Minibinder variants against an RNA 2',3'-cyclic phosphodiesterase

The target is an RNA 2',3'-cyclic phosphodiesterase from Bacteroidota.

Target sequence: MALKRIFIAVDYQPDSDFLDYFSFLRRELRNEDIKWSSTQNFHITLKFFGDTPEDQISSIIHPLDGITKKHSSFQIQPGQLGVFGDFKQARVLWLGINETSGTLESLAHEIAQAFPSAPSDKNNSFTPHLTLGRPKFIRQPNLLKTLVESSVEQVFNPFTIREVLLIWSTLTPLGPQYKTLKSFPLQSTSLG

Starting binder sequence: MITRQELRKEFSDVFLNFMEDLLEEMESLPALGNPVTEEQAEKYLKEYREFLKKQMKKEGIPYEENAKKLLNYLKREIEFYKKPK

This is the structural model for those sequences.
Amino acid sequence: MALKRIFIAVDYQPDSDFLDYFSFLRRELRNEDIKWSSTQNFHITLKFFGDTPEDQISSIIHPLDGITKKHSSFQIQPGQLGVFGDFKQARVLWLGINETSGTLESLAHEIAQAFPSAPSDKNNSFTPHLTLGRPKFIRQPNLLKTLVESSVEQVFNPFTIREVLLIWSTLTPLGPQYKTLKSFPLQSTSLG
Amino acid sequence: MITRQELRKEFSDVFLNFMEDLLEEMESLPALGNPVTEEQAEKYLKEYREFLKKQMKKEGIPYEENAKKLLNYLKREIEFYKKPK
């Protein structure tokens, strides 16, 4: 049985203000050893399944469809720069996600309940983020700290989430590639 | 302490690229409020061992000493994800 590495996510399409900021970060941190995200692959992960037998992937589709059909399209705003880890040993650079509807948190929670990952999981907290890069070595942690601190009031333009995606991640000689296995549209929001 | 660049000089890209895919999965667990547990860490290490056995056989690389280098590096990286966010 073939295994596919899959996850559930929502995509983010960057605008020019976002891309200008991303270019600014890459320029400021150019002397650091960082694997930067592709600008075509920005997303917010809701659930990782990891290696999944292909015949078990179909069992994800029906519950996920039931969850997504009950939610409307909603807006998010990327915000403050943050890190996972301390500044000397940061392992992820990310933007926080602002949203007022509660929909992103509800989706993550309902997905976690429908697809429990481990018997010992006891927390259902969700901290959405948009990964910008994965540092491998940081030479100037005070520079990174300054960039994080200067971003405290940062807010980008709203982006509308209209669908949830089931994504297949494959490893190629050029790095990981993502392919959408299925799209799960949210309910349309009336515009007026 | 062996570096990512030293490993890339010694091993073809597929070894580190597979490891990085595993680490990207672990990234989301702390963000979802669940640090990597010892059980999950052992699952990832087992998965990487099985990959290494197949890939090193395919490339004609002796397993024992070479797998030890790559597994020890992955163990160090996993420790980062065992901590709460």

All structures here are predicted, and every effect on binding is computed from them rather than measured.

1. The predicted verdict on replacing binder glutamate 25 with arginine is reduced binding. The glutamate, in helix 2, forms a salt bridge with target Arg5 and lies against target Phe48. The arginine variant cannot be placed reliably, so its contacts are unknown, but repulsion between two positive side chains is a reasonable inference. The starting design remains the running best.

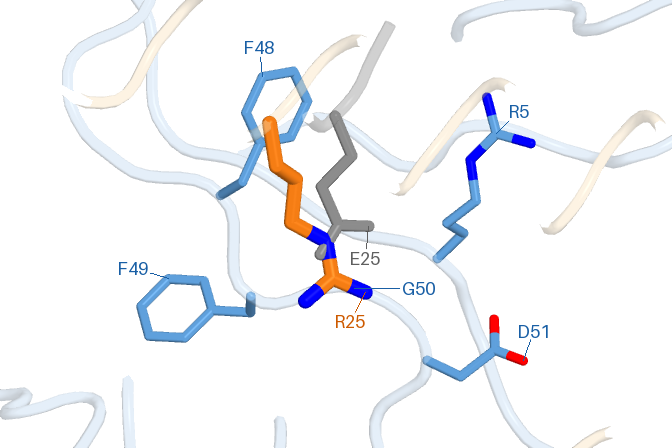
Glutamate 25 to arginine near target Arg5 and Phe48, with the old side chain gray, the new one orange and target residues blue. Only one of the repeated predictions is pictured each time, with dashes for its possible hydrogen bonds; the text counts only contacts that most of the models share.

2. For proline 30 to tyrosine, in helix 2, the computed result is tighter binding. The proline has no consistent partner, whereas the tyrosine rests against target Phe84, and binder Lys85 gains a hydrogen bond to target Ser125. Aromatic packing may explain the gain, as may removing a proline, which tends to distort helices. This variant becomes the running best.

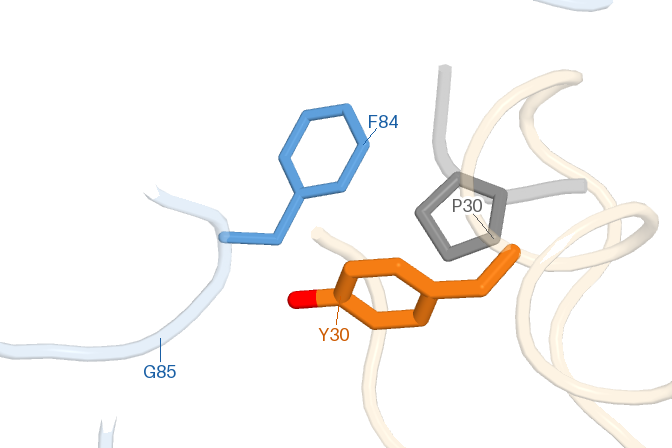
Proline 30 to tyrosine, with target Phe84 and Gly85.

3. With glutamate 27 changed to isoleucine, the binder is predicted to bind far worse. This helix 2 glutamate touches target Val92, hydrogen-bonds to target His129 and pairs with target Arg134. No trustworthy arrangement emerges for the variant, but a hydrocarbon side chain can supply neither polar interaction, which probably accounts for the loss. The replacement is dropped.

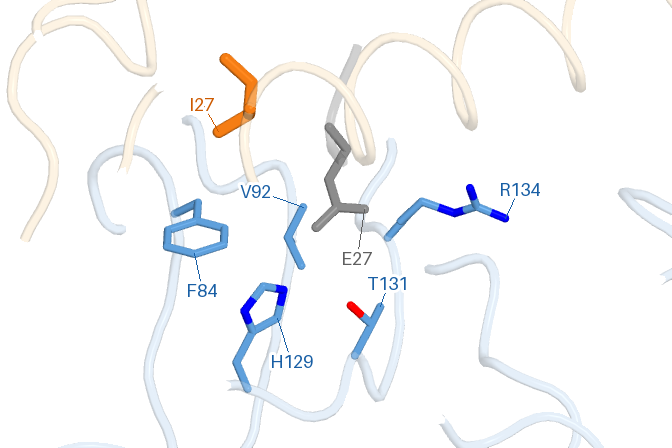
Glutamate 27 to isoleucine, with target Val92, His129 and Arg134.

4. Changing aspartate 21 to glycine, in helix 2, makes the modelled binding far better. A salt bridge to target Arg5 disappears, and the glycine only grazes target Leu171 and Pro176. However, binder Asn17, Phe18 and Leu22 gain packing against target Leu174, Thr172 and Leu171, respectively. Removing the side chain may let the helix settle against this stretch, outweighing the lost charge pair. The glycine joins the running best.

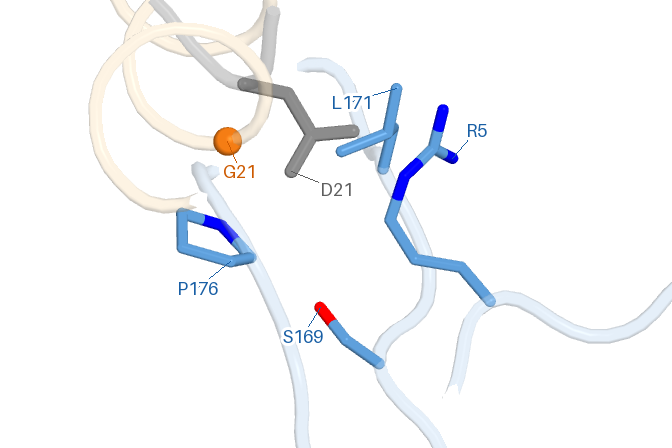
Aspartate 21 to glycine, with target Arg5, Leu171 and Pro176.

5. This round combines arginine 4 to asparagine with glutamate 25 to leucine; predicted affinity decreases relative to the running best. In helix 1, binder Arg4 pairs with target Asp33 and touches target Lys136, while asparagine merely brushes Asp33. Binder Leu25 lies against target Arg5 and Phe48 but cannot form a salt bridge. Either lost charge pair could be responsible, and neither replacement is kept.

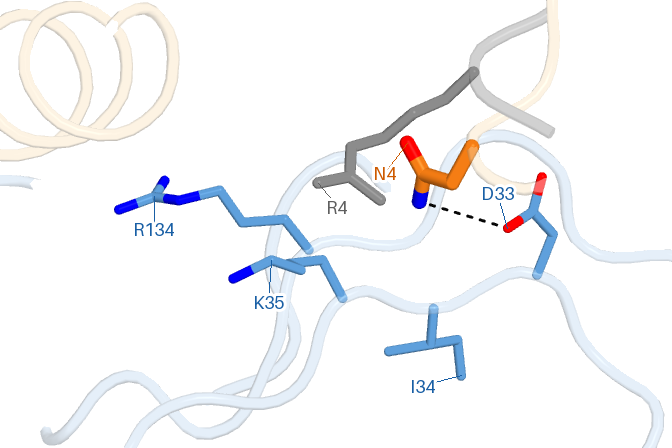
Arginine 4 to asparagine, with the old binder overlaid on the new pose near target Asp33 and Lys35.

6. With glutamate 25 to arginine and glutamate 77 to asparagine, predicted engagement with the target fades sharply. Binder Arg25 puts a positive charge beside target Arg5, where there was a salt bridge. In helix 4, binder Asn77 touches target Lys136 but lacks the glutamate's bridge to target Arg91. The result agrees with round 1, though both replacements may contribute. Both are discarded.

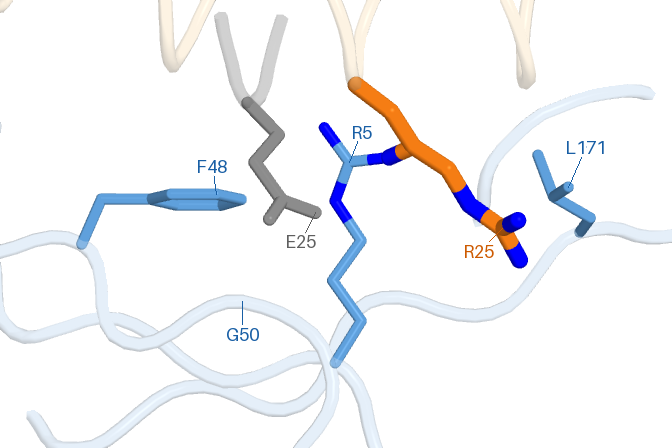
Glutamate 25 to arginine, with target Arg5, Phe48 and Leu171.

7. The computed verdict on glycine 21 to valine with alanine 31 to tyrosine is greatly reduced binding. Binder Tyr31, in helix 2, retains the alanine's contact with target Phe84 and backbone hydrogen bond to target Thr127, and also reaches target Trp94 and His129. Binder Val21 makes only glancing contact, while binder Val14 and Asn17 lose their packing against target Pro173 and Leu174. Added bulk at either site may unseat the helix. The running best stands.

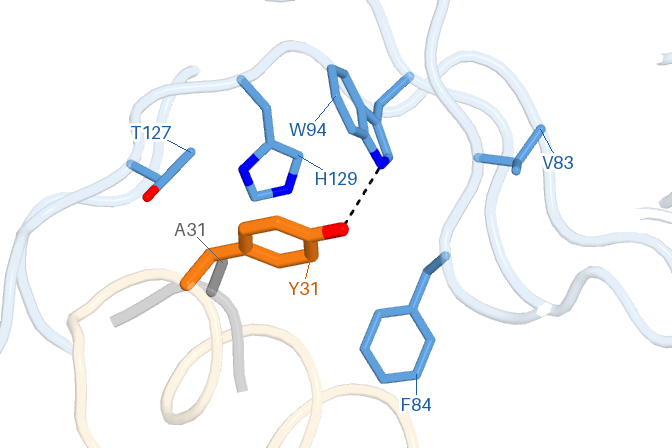
Alanine 31 to tyrosine, with target Phe84, Trp94, Thr127 and His129.

8. For valine 14 to alanine with arginine 76 to glutamate, the computation gives tighter binding. Position 14, in helix 2, touches target Pro173 with either side chain. In helix 4, binder Arg76 only skims target Arg91, whereas glutamate forms a salt bridge with target Lys136. Binder Met1 and Ile2 also gain contacts with that lysine. Better charge matching is a plausible cause, but the replacements are not tested separately. Both enter the running best.

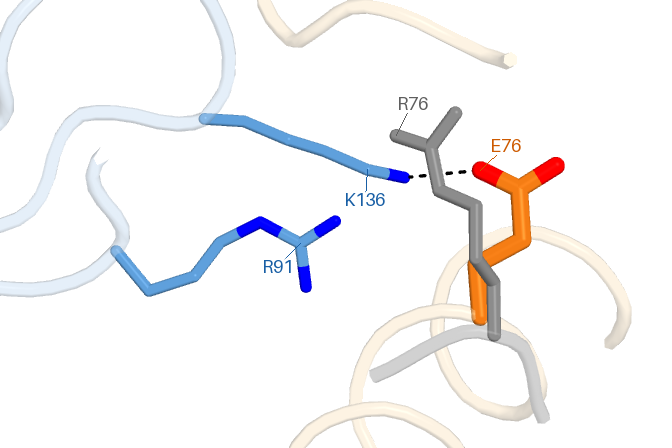
Arginine 76 to glutamate, with target Arg91 and Lys136.

9. With glutamate 25 to lysine and phenylalanine 80 to isoleucine in place, the binder is expected to bind far worse. The lysine trades the salt bridge with target Arg5 for a meeting of like charges. In helix 4, binder Phe80 spans target Phe84, Gly85 and Arg91, of which isoleucine reaches only Arg91. Repulsion and reduced packing may both matter, and neither replacement is carried forward.

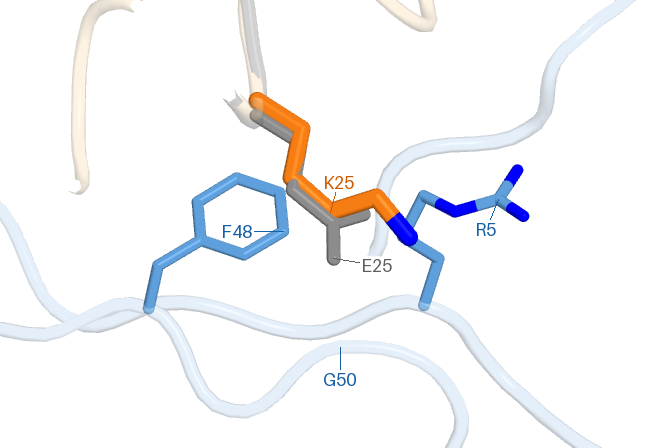
Glutamate 25 to lysine, with target Arg5 and Phe48.

10. Changing glutamate 27 to tyrosine and phenylalanine 80 to glutamate makes the predicted binding worse. Binder Tyr27 preserves hydrogen bonds to target His129 and Thr131, but touches target Arg134 without a salt bridge. Binder Glu80 pairs with target Arg91 while giving up target Phe84 and Gly85. The new charge pair apparently cannot offset what is lost, so the running best is unchanged.

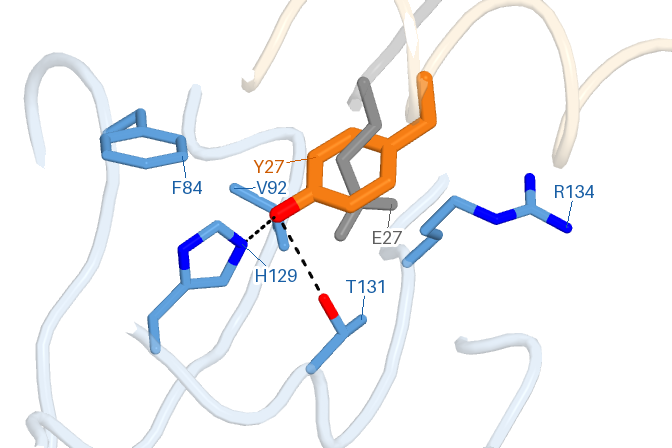
Glutamate 27 to tyrosine, with target His129, Thr131 and Arg134.

11. This variant carries tyrosine 30 to phenylalanine and alanine 31 to valine; computed affinity falls below that of the running best. Both positions still contact target Phe84. Binder Val31 also meets target His129, but the backbone hydrogen bond to target Thr127 is gone. Together with round 7, this suggests that larger side chains fit poorly at position 31, although neither round isolates it. The pair is set aside.

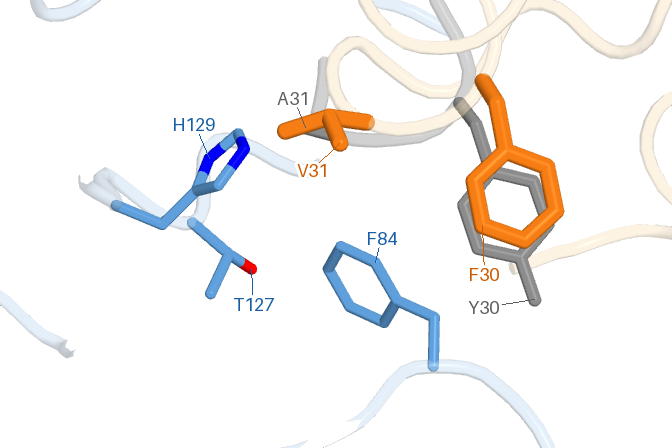
Tyrosine 30 to phenylalanine and alanine 31 to valine, with target Phe84, Thr127 and His129.

12. With serine 28 to alanine, modelled engagement with the target remains about steady. Either small residue sits in helix 2 against target Thr45 and Phe48, which suggests that the serine hydroxyl adds little. The running best keeps serine.

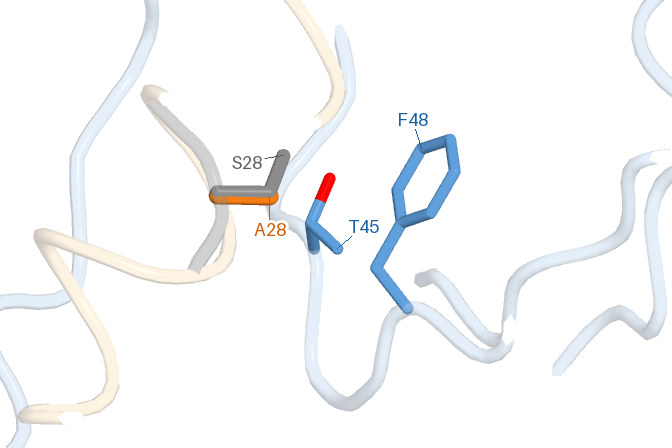
Serine 28 to alanine, with target Thr45 and Phe48.

13. The predicted verdict on phenylalanine 80 to tyrosine is essentially unchanged binding. The ring still lies against target Gly85 and Arg91, and the tyrosine gains a hydrogen bond to the Gly85 backbone while losing contact with target Phe84. These changes may roughly cancel. Phenylalanine is retained.

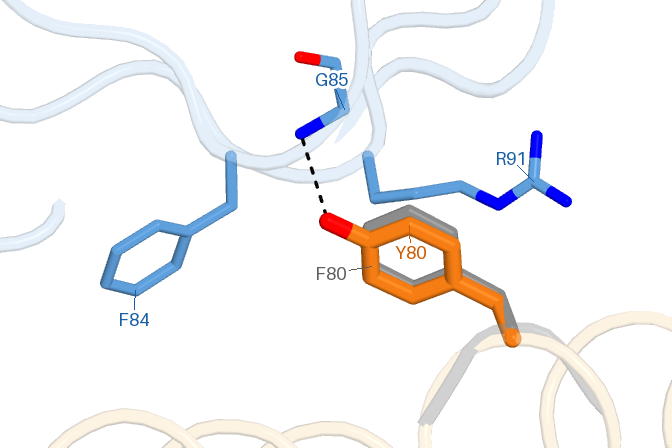
Phenylalanine 80 to tyrosine, with target Phe84, Gly85 and Arg91.

14. For glutamate 25 to proline with glutamate 47 to aspartate, the computed result is much weaker binding. Both glutamates form salt bridges with target Arg5, and neither new residue does. Binder Pro25 still touches target Phe48 but may distort helix 2. The shorter Asp47, in binder helix 3, remains near the like charge of target Asp51. Losing the pairing with Arg5 is a likely contributor, and both replacements are dropped.

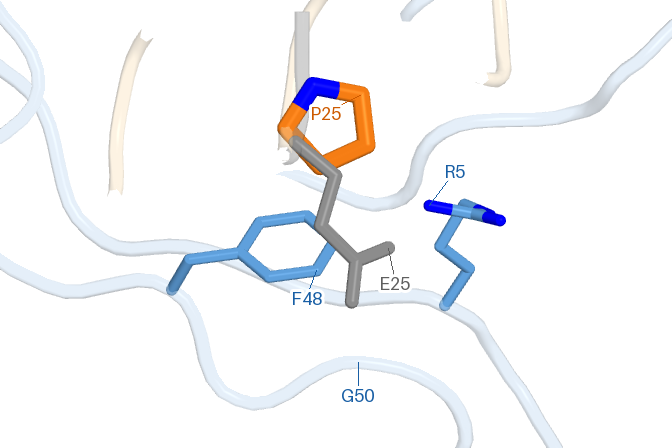
Glutamate 25 to proline, with target Arg5 and Phe48.

15. With glutamate 38 to lysine and tyrosine 73 to phenylalanine in place, the binder is predicted to bind about the same. Position 38, in helix 3, has no lasting target contact with either charge. Position 73, in helix 4, rests against target Lys136 with either ring, so its hydroxyl appears dispensable. The running best stays as it is.

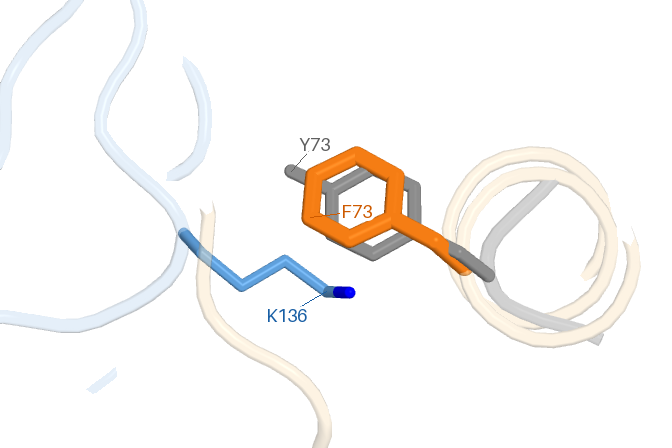
Tyrosine 73 to phenylalanine, with target Lys136.

The best design overall is the variant from round 8, which has a confidently modelled interface and is predicted to bind far better than the start. It carries valine 14 to alanine, aspartate 21 to glycine, proline 30 to tyrosine and arginine 76 to glutamate.

Final binder sequence: MITRQELRKEFSDAFLNFMEGLLEEMESLYALGNPVTEEQAEKYLKEYREFLKKQMKKEGIPYEENAKKLLNYLKEEIEFYKKPK

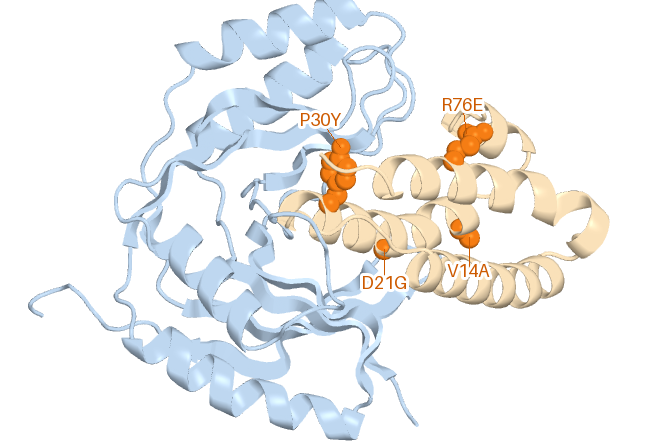
The whole final complex, with the target pale blue, the binder pale orange and side chains that differ from the start as orange spheres.

The predictions favor a binder that meets this target's basic residues with acidic ones. Helix 2 carries much of the interface: binder Glu25 pairs with target Arg5, and binder Glu27 pairs with target Arg134 while hydrogen-bonding to target His129 and Thr131. From the other helices, binder Glu47 also meets target Arg5, binder Glu76 meets target Lys136, and binder Glu77 meets target Arg91 and Lys136. The charges are reversed at target Asp33, which faces binder Arg4.

For shape, the predictions favor glycine at binder position 21, near target Leu171, and more tentatively alanine at 31, whose backbone bonds to target Thr127. Aromatic rings suit the patch around target Phe84 and Gly85, with tyrosine at binder position 30 and phenylalanine or tyrosine at 80. Binder position 28 accepts serine or alanine, and positions 38 and 73 appear tolerant of the replacements tried.

The predictions argue against a positive charge at binder position 25 and against removing the carboxylate at 25 or 27, since every variant that does so fares worse. Added bulk at 21 or 31 and loss of the ring at 80 also look best avoided, though much of that evidence comes from paired replacements.